Engineer: The target is 2-amino-4-hydroxy-6-hydroxymethyldihydropteridine pyrophosphokinase from a Planctomycetota bacterium.

Target sequence: MKIAYIALGSNVGDRGLILRRAIDLLRRRDGIVLRRVSALLETTPVGGPAHQRNYLNGAVEVETTLAPAELLSAMMEIEATLGRDRQAEQRWGPRTCDLDLLLMDDVIMETAELTLPHPRLHLRRFVLEPLAMIAPQAQHPVRFQTVAEILAELKD

Starting binder: MLTKEEIVELMKELFEKEVGAKLTGVEEEDNLYVFFFEDEDGDSFQIVIEKENLDDDEYARFLIRRFVRAYRYYLRFRR

The predicted pose of the binder on its target:
């Protein structure tokens, strides 16, 4: 079994309900064992556009028997179940949930569908903060840094 | 065995004492409890706990304390 880390985010609709349903669907999925869930964090953007909704962000640690592509497929199915529509861009439309595969043990890969580690993980405070709550010592296999070290170096 | 009310009080007390965060709400869903907090900086966060993980008192206390430690750790990076 492998340990994987998944970021969760939502900025439309009932964000908390959406993320909690995503967590429950992950927990119920065959081949996935939910191990840890971060706090779900809300941040208020400073100087952002008027009427911009804040994200609610979290991270989960799972154990899985699924291969990386299979886990991504399961995550996409969960997003679809929650009404996510990646092909139709609708502002203020159906509720959306973003699930991103961040790390999967020491797997390094790049295909048309999947890049591991997530290519922007080290740049995103809103991902690194909840991830550090549950896995501060998780190692980025390309940067050779822990999540905590990456977060500590991150500039606003 | 801890009741819902005892779990809520423990969450409230430990987050207030160890984090300085104030419990602002609790919601109960079919298989989840959701605890709403505001920290001293006015930032909101939620803690989601599966009801089945609270069936055993020792594990429930461990889990709650783990959430407390995780948020304290996060605060060190946020300052």
């Amino acid at each position: 079994m492998k340990i994987a880390y998944i970021a969760l985010g939502s900025n439309v609709g009932d964000r908390g309900l959406i993320l909690r349903r995503a967590i429950d669907l992950l927990r119920r999925r065959d081949g996935i064992v939910l191990r840890r869930v971060s706090a779900l964090l809300e941040t208020t953007p400073v100087g952002g556009p008027a009427h911009q909704r804040n994200y609610l962000n979290g991270a989960v640690e799972v154990e899985t028997t699924l291969a990386p592509a299979e886990l991504l497929s399961a995550m996409m199915e969960i997003e679809a179940t929650l009404g996510r529509d990646r092909q139709a861009e609708q502002r203020w439309g159906p509720r959306t949930c973003d699930l991103d595969l961040l790390l999967m043990d020491d797997v390094i890969m790049e295909t048309a569908e999947l890049t591991l580690p997530h290519p922007r993980l080290h740049l995103r405070r809103f991902v690194l903060e909840p991830l550090a709550m549950i896995a501060p010592q998780a190692q980025h296999p390309v940067r050779f840094q822990t999540v905590a070290e990456i977060l500590a170096e991150l500039k606003d | 065995m801890l009741t819902k009310e005892e779990i809520v009080e423990l969450m409230k007390e430990l987050f207030e004492k160890e984090v300085g965060a104030k419990l602002t709400g609790v919601e109960e869903e079919d298989n989840l409890y959701v605890f709403f907090f505001e920290d001293e900086d006015g930032d909101s966060f939620q803690i989601v706990i599966e009801k089945e993980n609270l069936d055993d008192d020792e594990y429930a206390r461990f889990l709650i304390r783990r959430f407390v430690r995780a948020y304290r750790y996060y605060l060190r990076f946020r300052r």

Analyst: Every structure and binding effect here is predicted by computer, not measured.

Engineer: The first design makes replacements D30E and E50Q. The binder's loop residue Asp30 has no stable target contact, while Glu50, on strand 3, forms a salt bridge with target Arg27. What happens?

Analyst: Predicted binding is improved, and this becomes the template. Gln50 rests against Arg27 without the bridge, and Glu30 makes no consistent contact, so the contacts don't explain the gain.

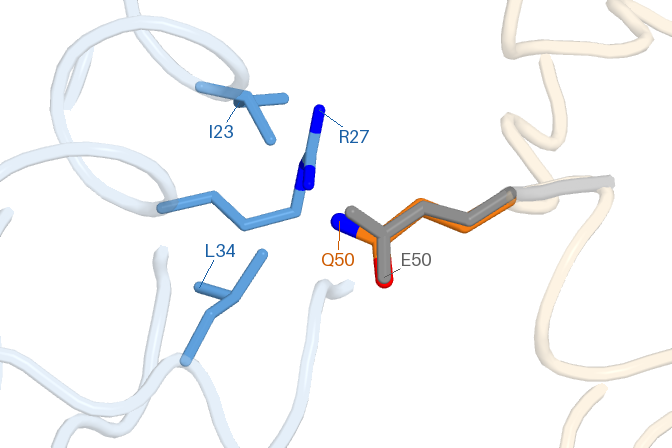
E50Q near target Ile23, Arg27 and Leu34, with the old side chain gray, the new one orange and target residues blue. The close-ups each come from a single predicted structure, whose polar contacts are dashed; a bond that most other predictions lack is treated as absent in the text.

Engineer: What about L32F? Leu32, on strand 2, lies against target Arg20.

Analyst: It far outperforms the template in silico and takes its place. Phe32 contacts target Ile23 and Asp24 instead, its larger ring probably covering more of that helix.

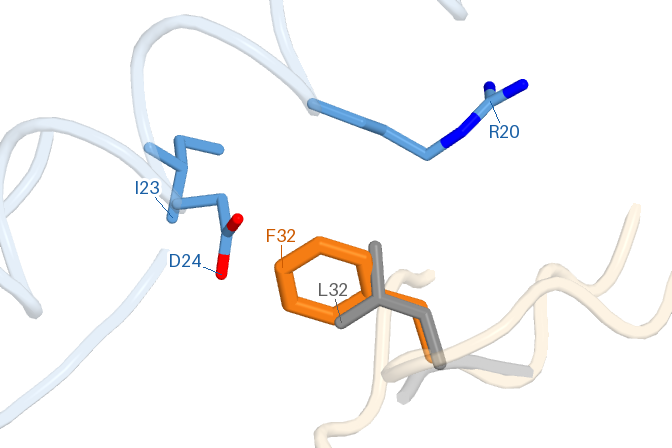
L32F with target Arg20, Ile23 and Asp24.

Engineer: E29R changes a loop glutamate that lies along target Arg20 and pairs with its charge.

Analyst: The calculation strongly disfavors it and cannot place the binder reliably. Swapping attraction for repulsion is the likely cause. Glu29 stays.

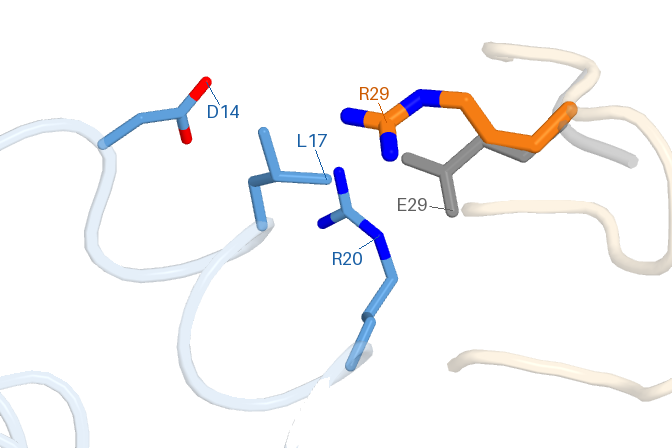
E29R, overlaid on the template's pose, with target Asp14, Leu17 and Arg20.

Engineer: And N31F? Asn31, in the same loop, only grazes target Asp24 and Arg27.

Analyst: Predicted binding is essentially unchanged, so the template stands. Phe31 leans on target Arg27 and Arg28, but covering these flexible, charged side chains apparently adds little.

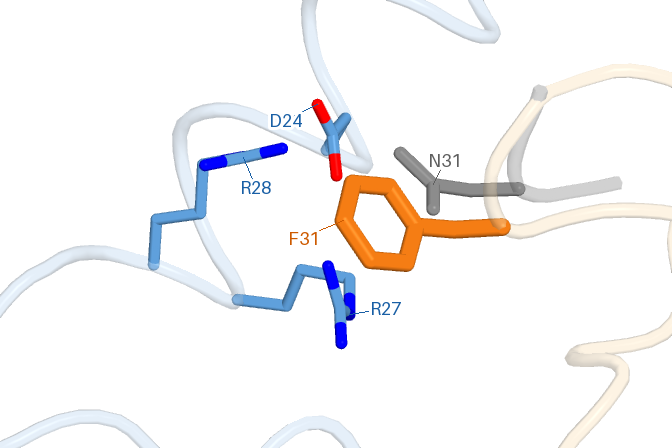
N31F with target Asp24, Arg27 and Arg28.

Engineer: On helix 3, Y74H comes with R78Y. Tyr74 sits against target Leu41, Glu129 and Met133, while Arg78 brushes Glu129.

Analyst: The predicted effect is strongly negative, and neither is kept. His74 loses Leu41, and Tyr78 still only skims Glu129. Reduced hydrophobic coverage or the lost positive charge could be responsible.

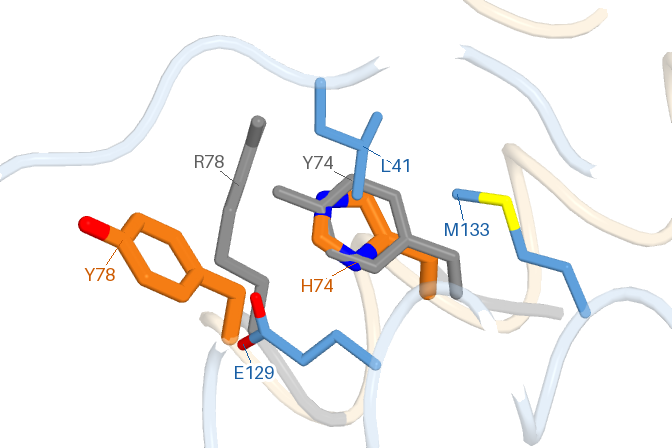
Y74H and R78Y with target Leu41, Glu129 and Met133.

Engineer: How do E29K and S44K fare? Glu29 pairs with target Arg20, and Ser44, on strand 3, shares a backbone hydrogen bond with target Glu42.

Analyst: They underperform badly in silico, with no dependable binding arrangement, and are dropped. As with E29R, a positive charge near Arg20 is suspect, though Lys44 may contribute.

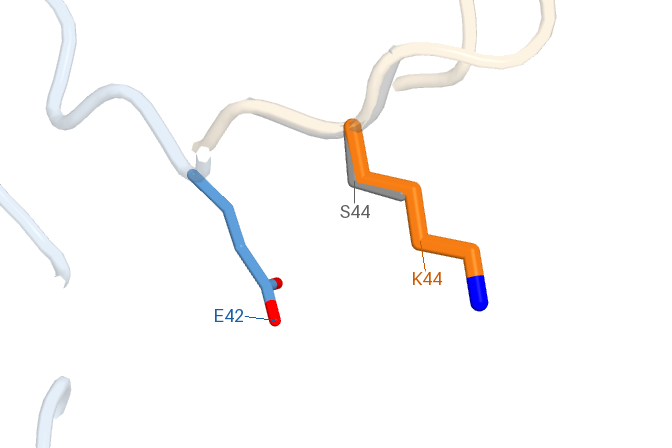
S44K, overlaid on the template's pose, with target Glu42.

Engineer: Next are V8E and V48I. Val8, on helix 1, has no regular target contact; Val48, on strand 3, touches target Arg20 and Leu40.

Analyst: The calculation favors this design, making it the template. Ile48 keeps both partners, binder Gln46 now also rests on Leu40, and Glu8 stays off the interface. Isoleucine may fill the space better, but neither replacement can be credited separately.

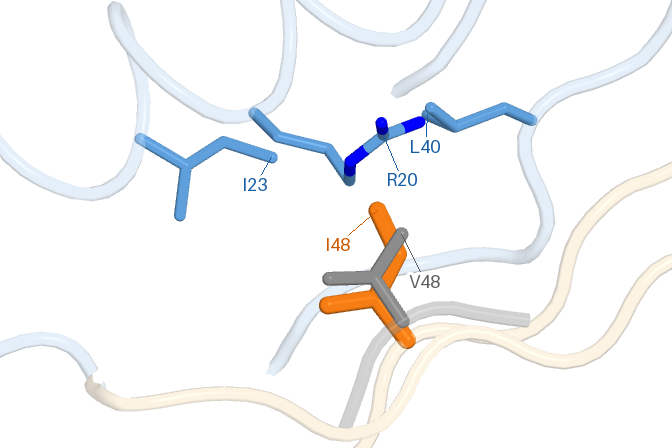
V48I with target Arg20, Ile23 and Leu40.

Engineer: What does Y74H do alone, given Tyr74's contacts with target Leu41, Glu129 and Met133?

Analyst: Predicted binding is reduced, so tyrosine stays. His74 reaches all three this time, although binder Asp43 loses target Thr43. The smaller, more polar ring probably suits the leucine and methionine less well.

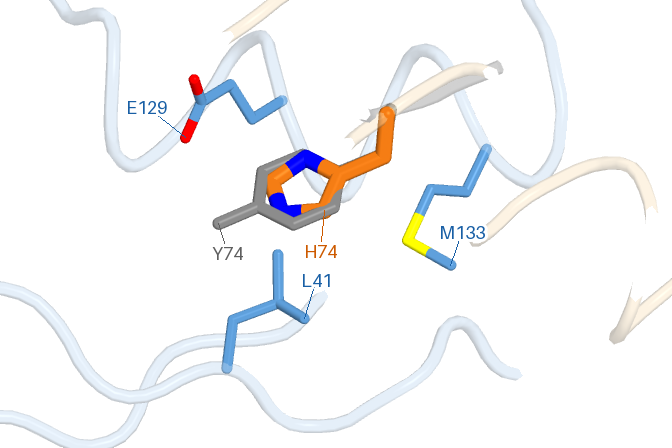
Y74H with target Leu41, Glu129 and Met133.

Engineer: Consider E52R with Y59F. In this template Glu52, on helix 2, forms a salt bridge with target Arg27. Tyr59, on helix 3, has no lasting target contact.

Analyst: The pair is predicted to be highly deleterious and is discarded. Arg52 merely brushes target Val33 and Leu34, Phe59 stays clear of the target, and binder Phe32 loses a contact with Arg27. Charge reversal plausibly disturbs that region.

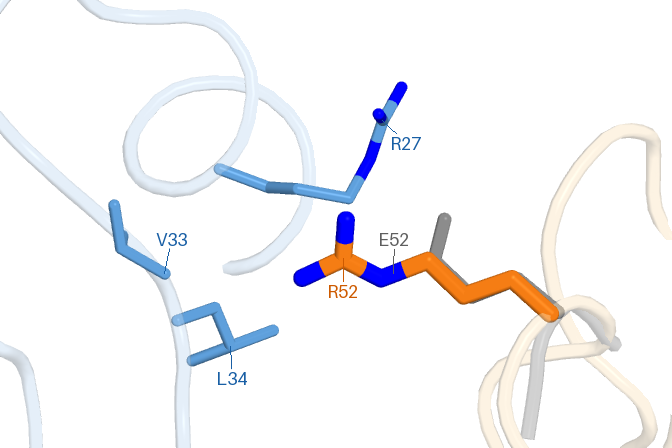
E52R with target Arg27, Val33 and Leu34.

Engineer: And F45Y with R66Y? Phe45, on strand 3, contacts target Leu41. Arg66, on helix 3, lies against target Arg36 despite their like charges.

Analyst: Predicted binding is sharply reduced, and the template stands. Tyr45 retains Leu41, Tyr66 only grazes target Arg36, Met133 and Ile134, and binder Tyr71 loses Met133. Lost packing may outweigh any relief from repulsion, or the hydroxyl at 45 may fit poorly.

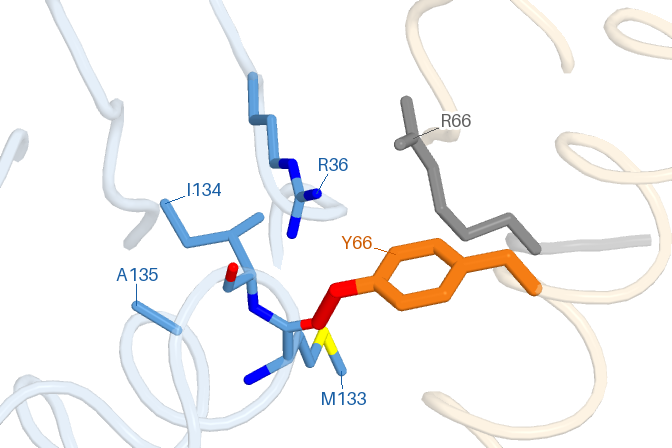
R66Y with target Arg36, Met133, Ile134 and Ala135.

Engineer: Y59F alone removes a hydroxyl from a residue with no stable target contact. Does it matter?

Analyst: The predicted effect is negative, so Tyr59 remains. Phe59 makes no consistent contact either, and binder Asp43 loses target Thr43, which hardly explains the result. The drop is smaller than with E52R included, suggesting that the charge reversal adds its own cost.

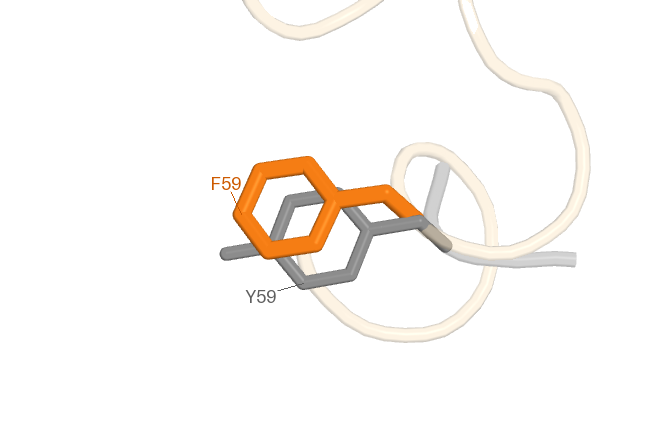
Y59F, with no target residue close enough to be drawn.

Engineer: Now F45V and F67M. Phe45 rests on target Leu41, and Phe67, on helix 3, skims target Val37.

Analyst: This is predicted to be neutral and isn't carried forward. Val45 keeps Leu41, while Met67 lightly touches target Val37, Ala39 and Met133. Binder Ser44 loses its backbone bond and binder Tyr71 loses Leu41, yet the region seems to tolerate these other hydrophobic shapes.

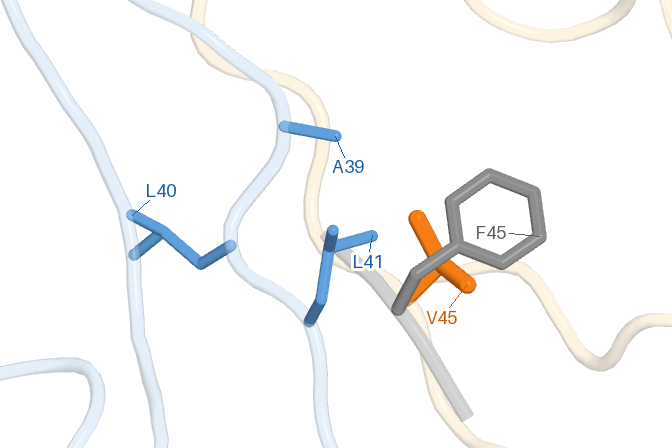
F45V with target Ala39, Leu40 and Leu41.

Engineer: What of S44L with Y73K? Ser44 bonds to target Glu42 through the backbone, and Tyr73, on helix 3, covers target Ala132 and Pro136.

Analyst: The design is heavily disfavored by the calculation and set aside. Leu44 keeps the bond and adds packing against Glu42, but Lys73 has no steady partner. Binder Asp43 loses target Thr43, and binder Phe77 loses a backbone hydrogen bond to target Arg125. Uncovering the nonpolar patch is a plausible cause.

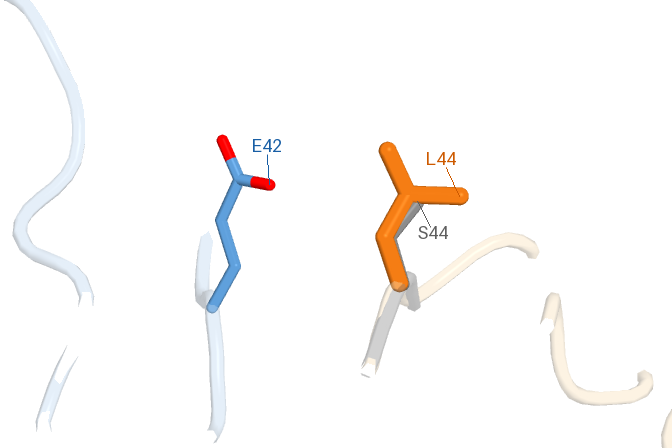
S44L with target Glu42.

Engineer: Another design combines A70G and Y73I. On helix 3, Ala70 touches target Met133, and Tyr73 contacts target Ala132 and Pro136.

Analyst: Predicted binding is about the same, leaving the template in place. Gly70 scarcely reaches Met133 and binder Tyr71 loses target Leu41, but Ile73 keeps both partners. Position 73 may need hydrophobic bulk more than a ring.

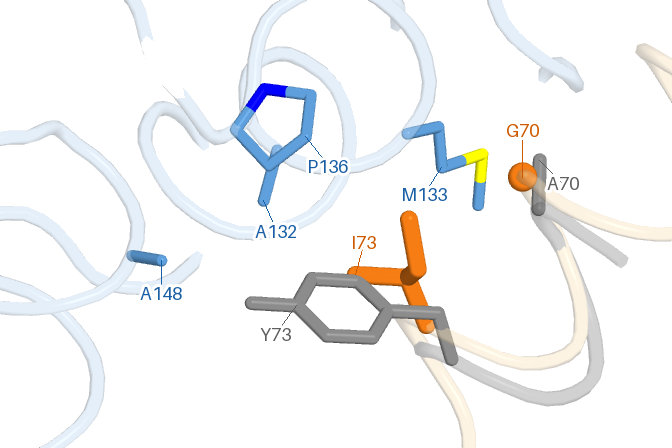
Y73I and A70G with target Ala132, Met133, Pro136 and Ala148.

Engineer: How about N31R and V34Y? Asn31 now hydrogen-bonds to target Asp24 and rests on Arg27. Val34, on strand 2, sits against target Arg20.

Analyst: It greatly underperforms in silico, with the binder's placement uncertain, and is dropped. Arg31 could be repelled by the target's arginines, or Tyr34 could crowd Arg20.

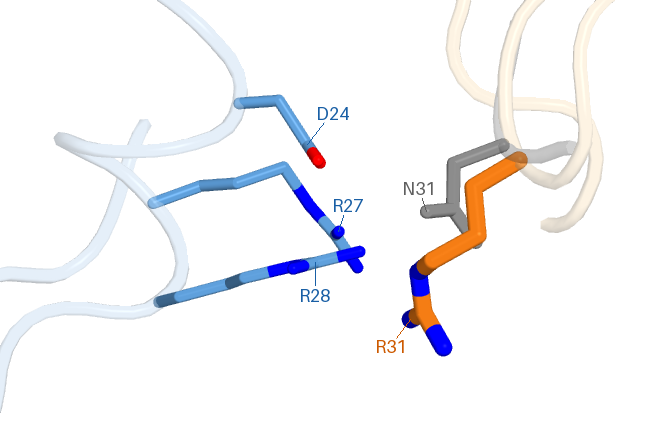
N31R, overlaid on the template's pose, with target Asp24, Arg27 and Arg28.

Engineer: E30D and V34A both shorten side chains. In this template Glu30 forms a salt bridge with target Arg28, and Val34 contacts target Arg20.

Analyst: The predicted effect is strongly negative, no reliable complex emerges, and neither is kept. Aspartate may fall short of Arg28, and alanine may leave a gap beside Arg20. Both Val34 replacements come with another change, so valine's importance is only suggested.

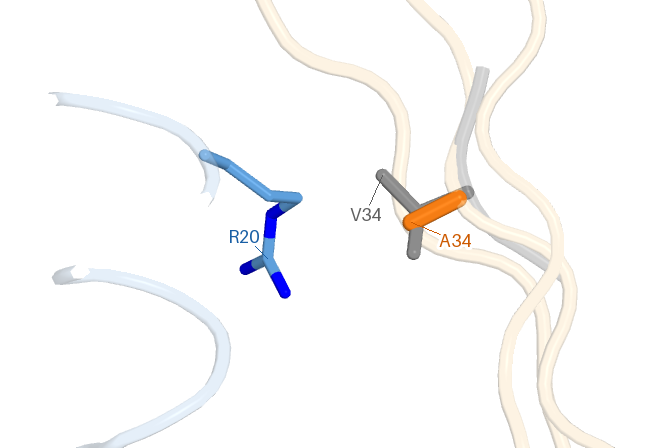
V34A, overlaid on the template's pose, with target Arg20.

Engineer: And I47N? Ile47, on strand 3, packs against target Ala39.

Analyst: It is predicted to be severely deleterious, so Ile47 stays. Asn47 hardly reaches Ala39. A polar amide probably suits this nonpolar contact poorly and may weaken the binder's own sheet.

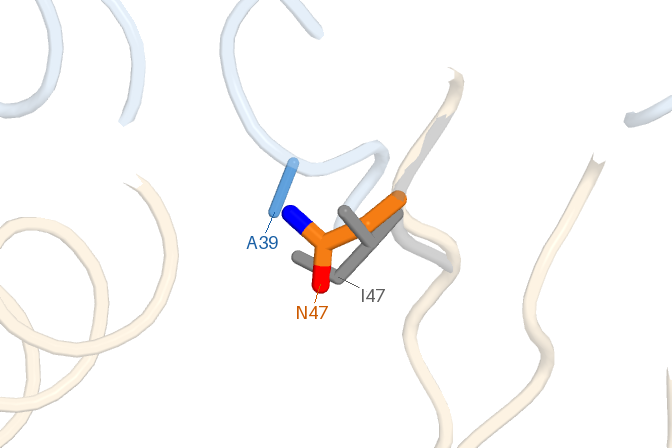
I47N with target Ala39.

Engineer: Which design is best overall?

Analyst: The one carrying V8E, D30E, L32F, V48I and E50Q. It far outperforms the start in silico, and its interface is modelled with confidence.

Final binder: MLTKEEIEELMKELFEKEVGAKLTGVEEEENFYVFFFEDEDGDSFQIIIQKENLDDDEYARFLIRRFVRAYRYYLRFRR

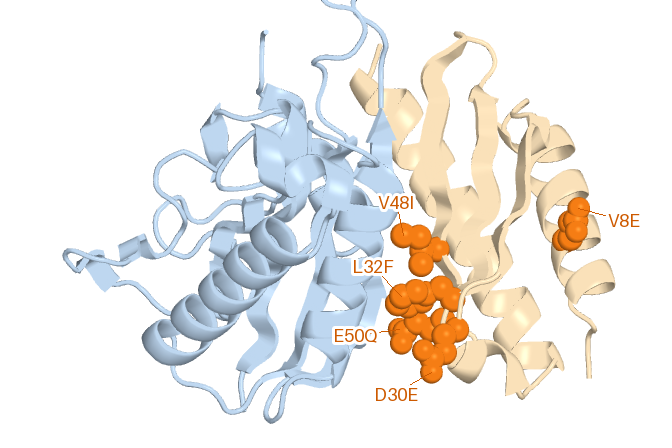
The final complex, with the target pale blue, the binder pale orange and side chains that differ from the start as orange spheres.

Engineer: What does this target want from a binder?

Analyst: The predictions favor acidic side chains facing its arginine-rich helix: binder Glu27 and Glu29 at Arg20, Glu30 at Arg28, and Glu52 at Arg27. They also favor hydrophobic cover there, most clearly Phe32 over target Ile23 and Asp24, with binder Val34 and Ile48 beside Arg20.

Binder strand 3 pairs with the backbone of target Leu40 and Glu42, and appears to need nonpolar side chains at 45 and 47. On helix 3, the predictions favor Tyr74 over target Leu41 and Met133, and hydrophobic bulk at 73 against target Ala132 and Pro136. Binder Tyr59 is preferred to phenylalanine for unclear reasons.

The calculations argue against positive charge at binder position 29, asparagine at 47 and histidine at 74. Less certainly, since the evidence comes from paired replacements, they discourage positive charge at 31, 52 or 73 and resizing Val34.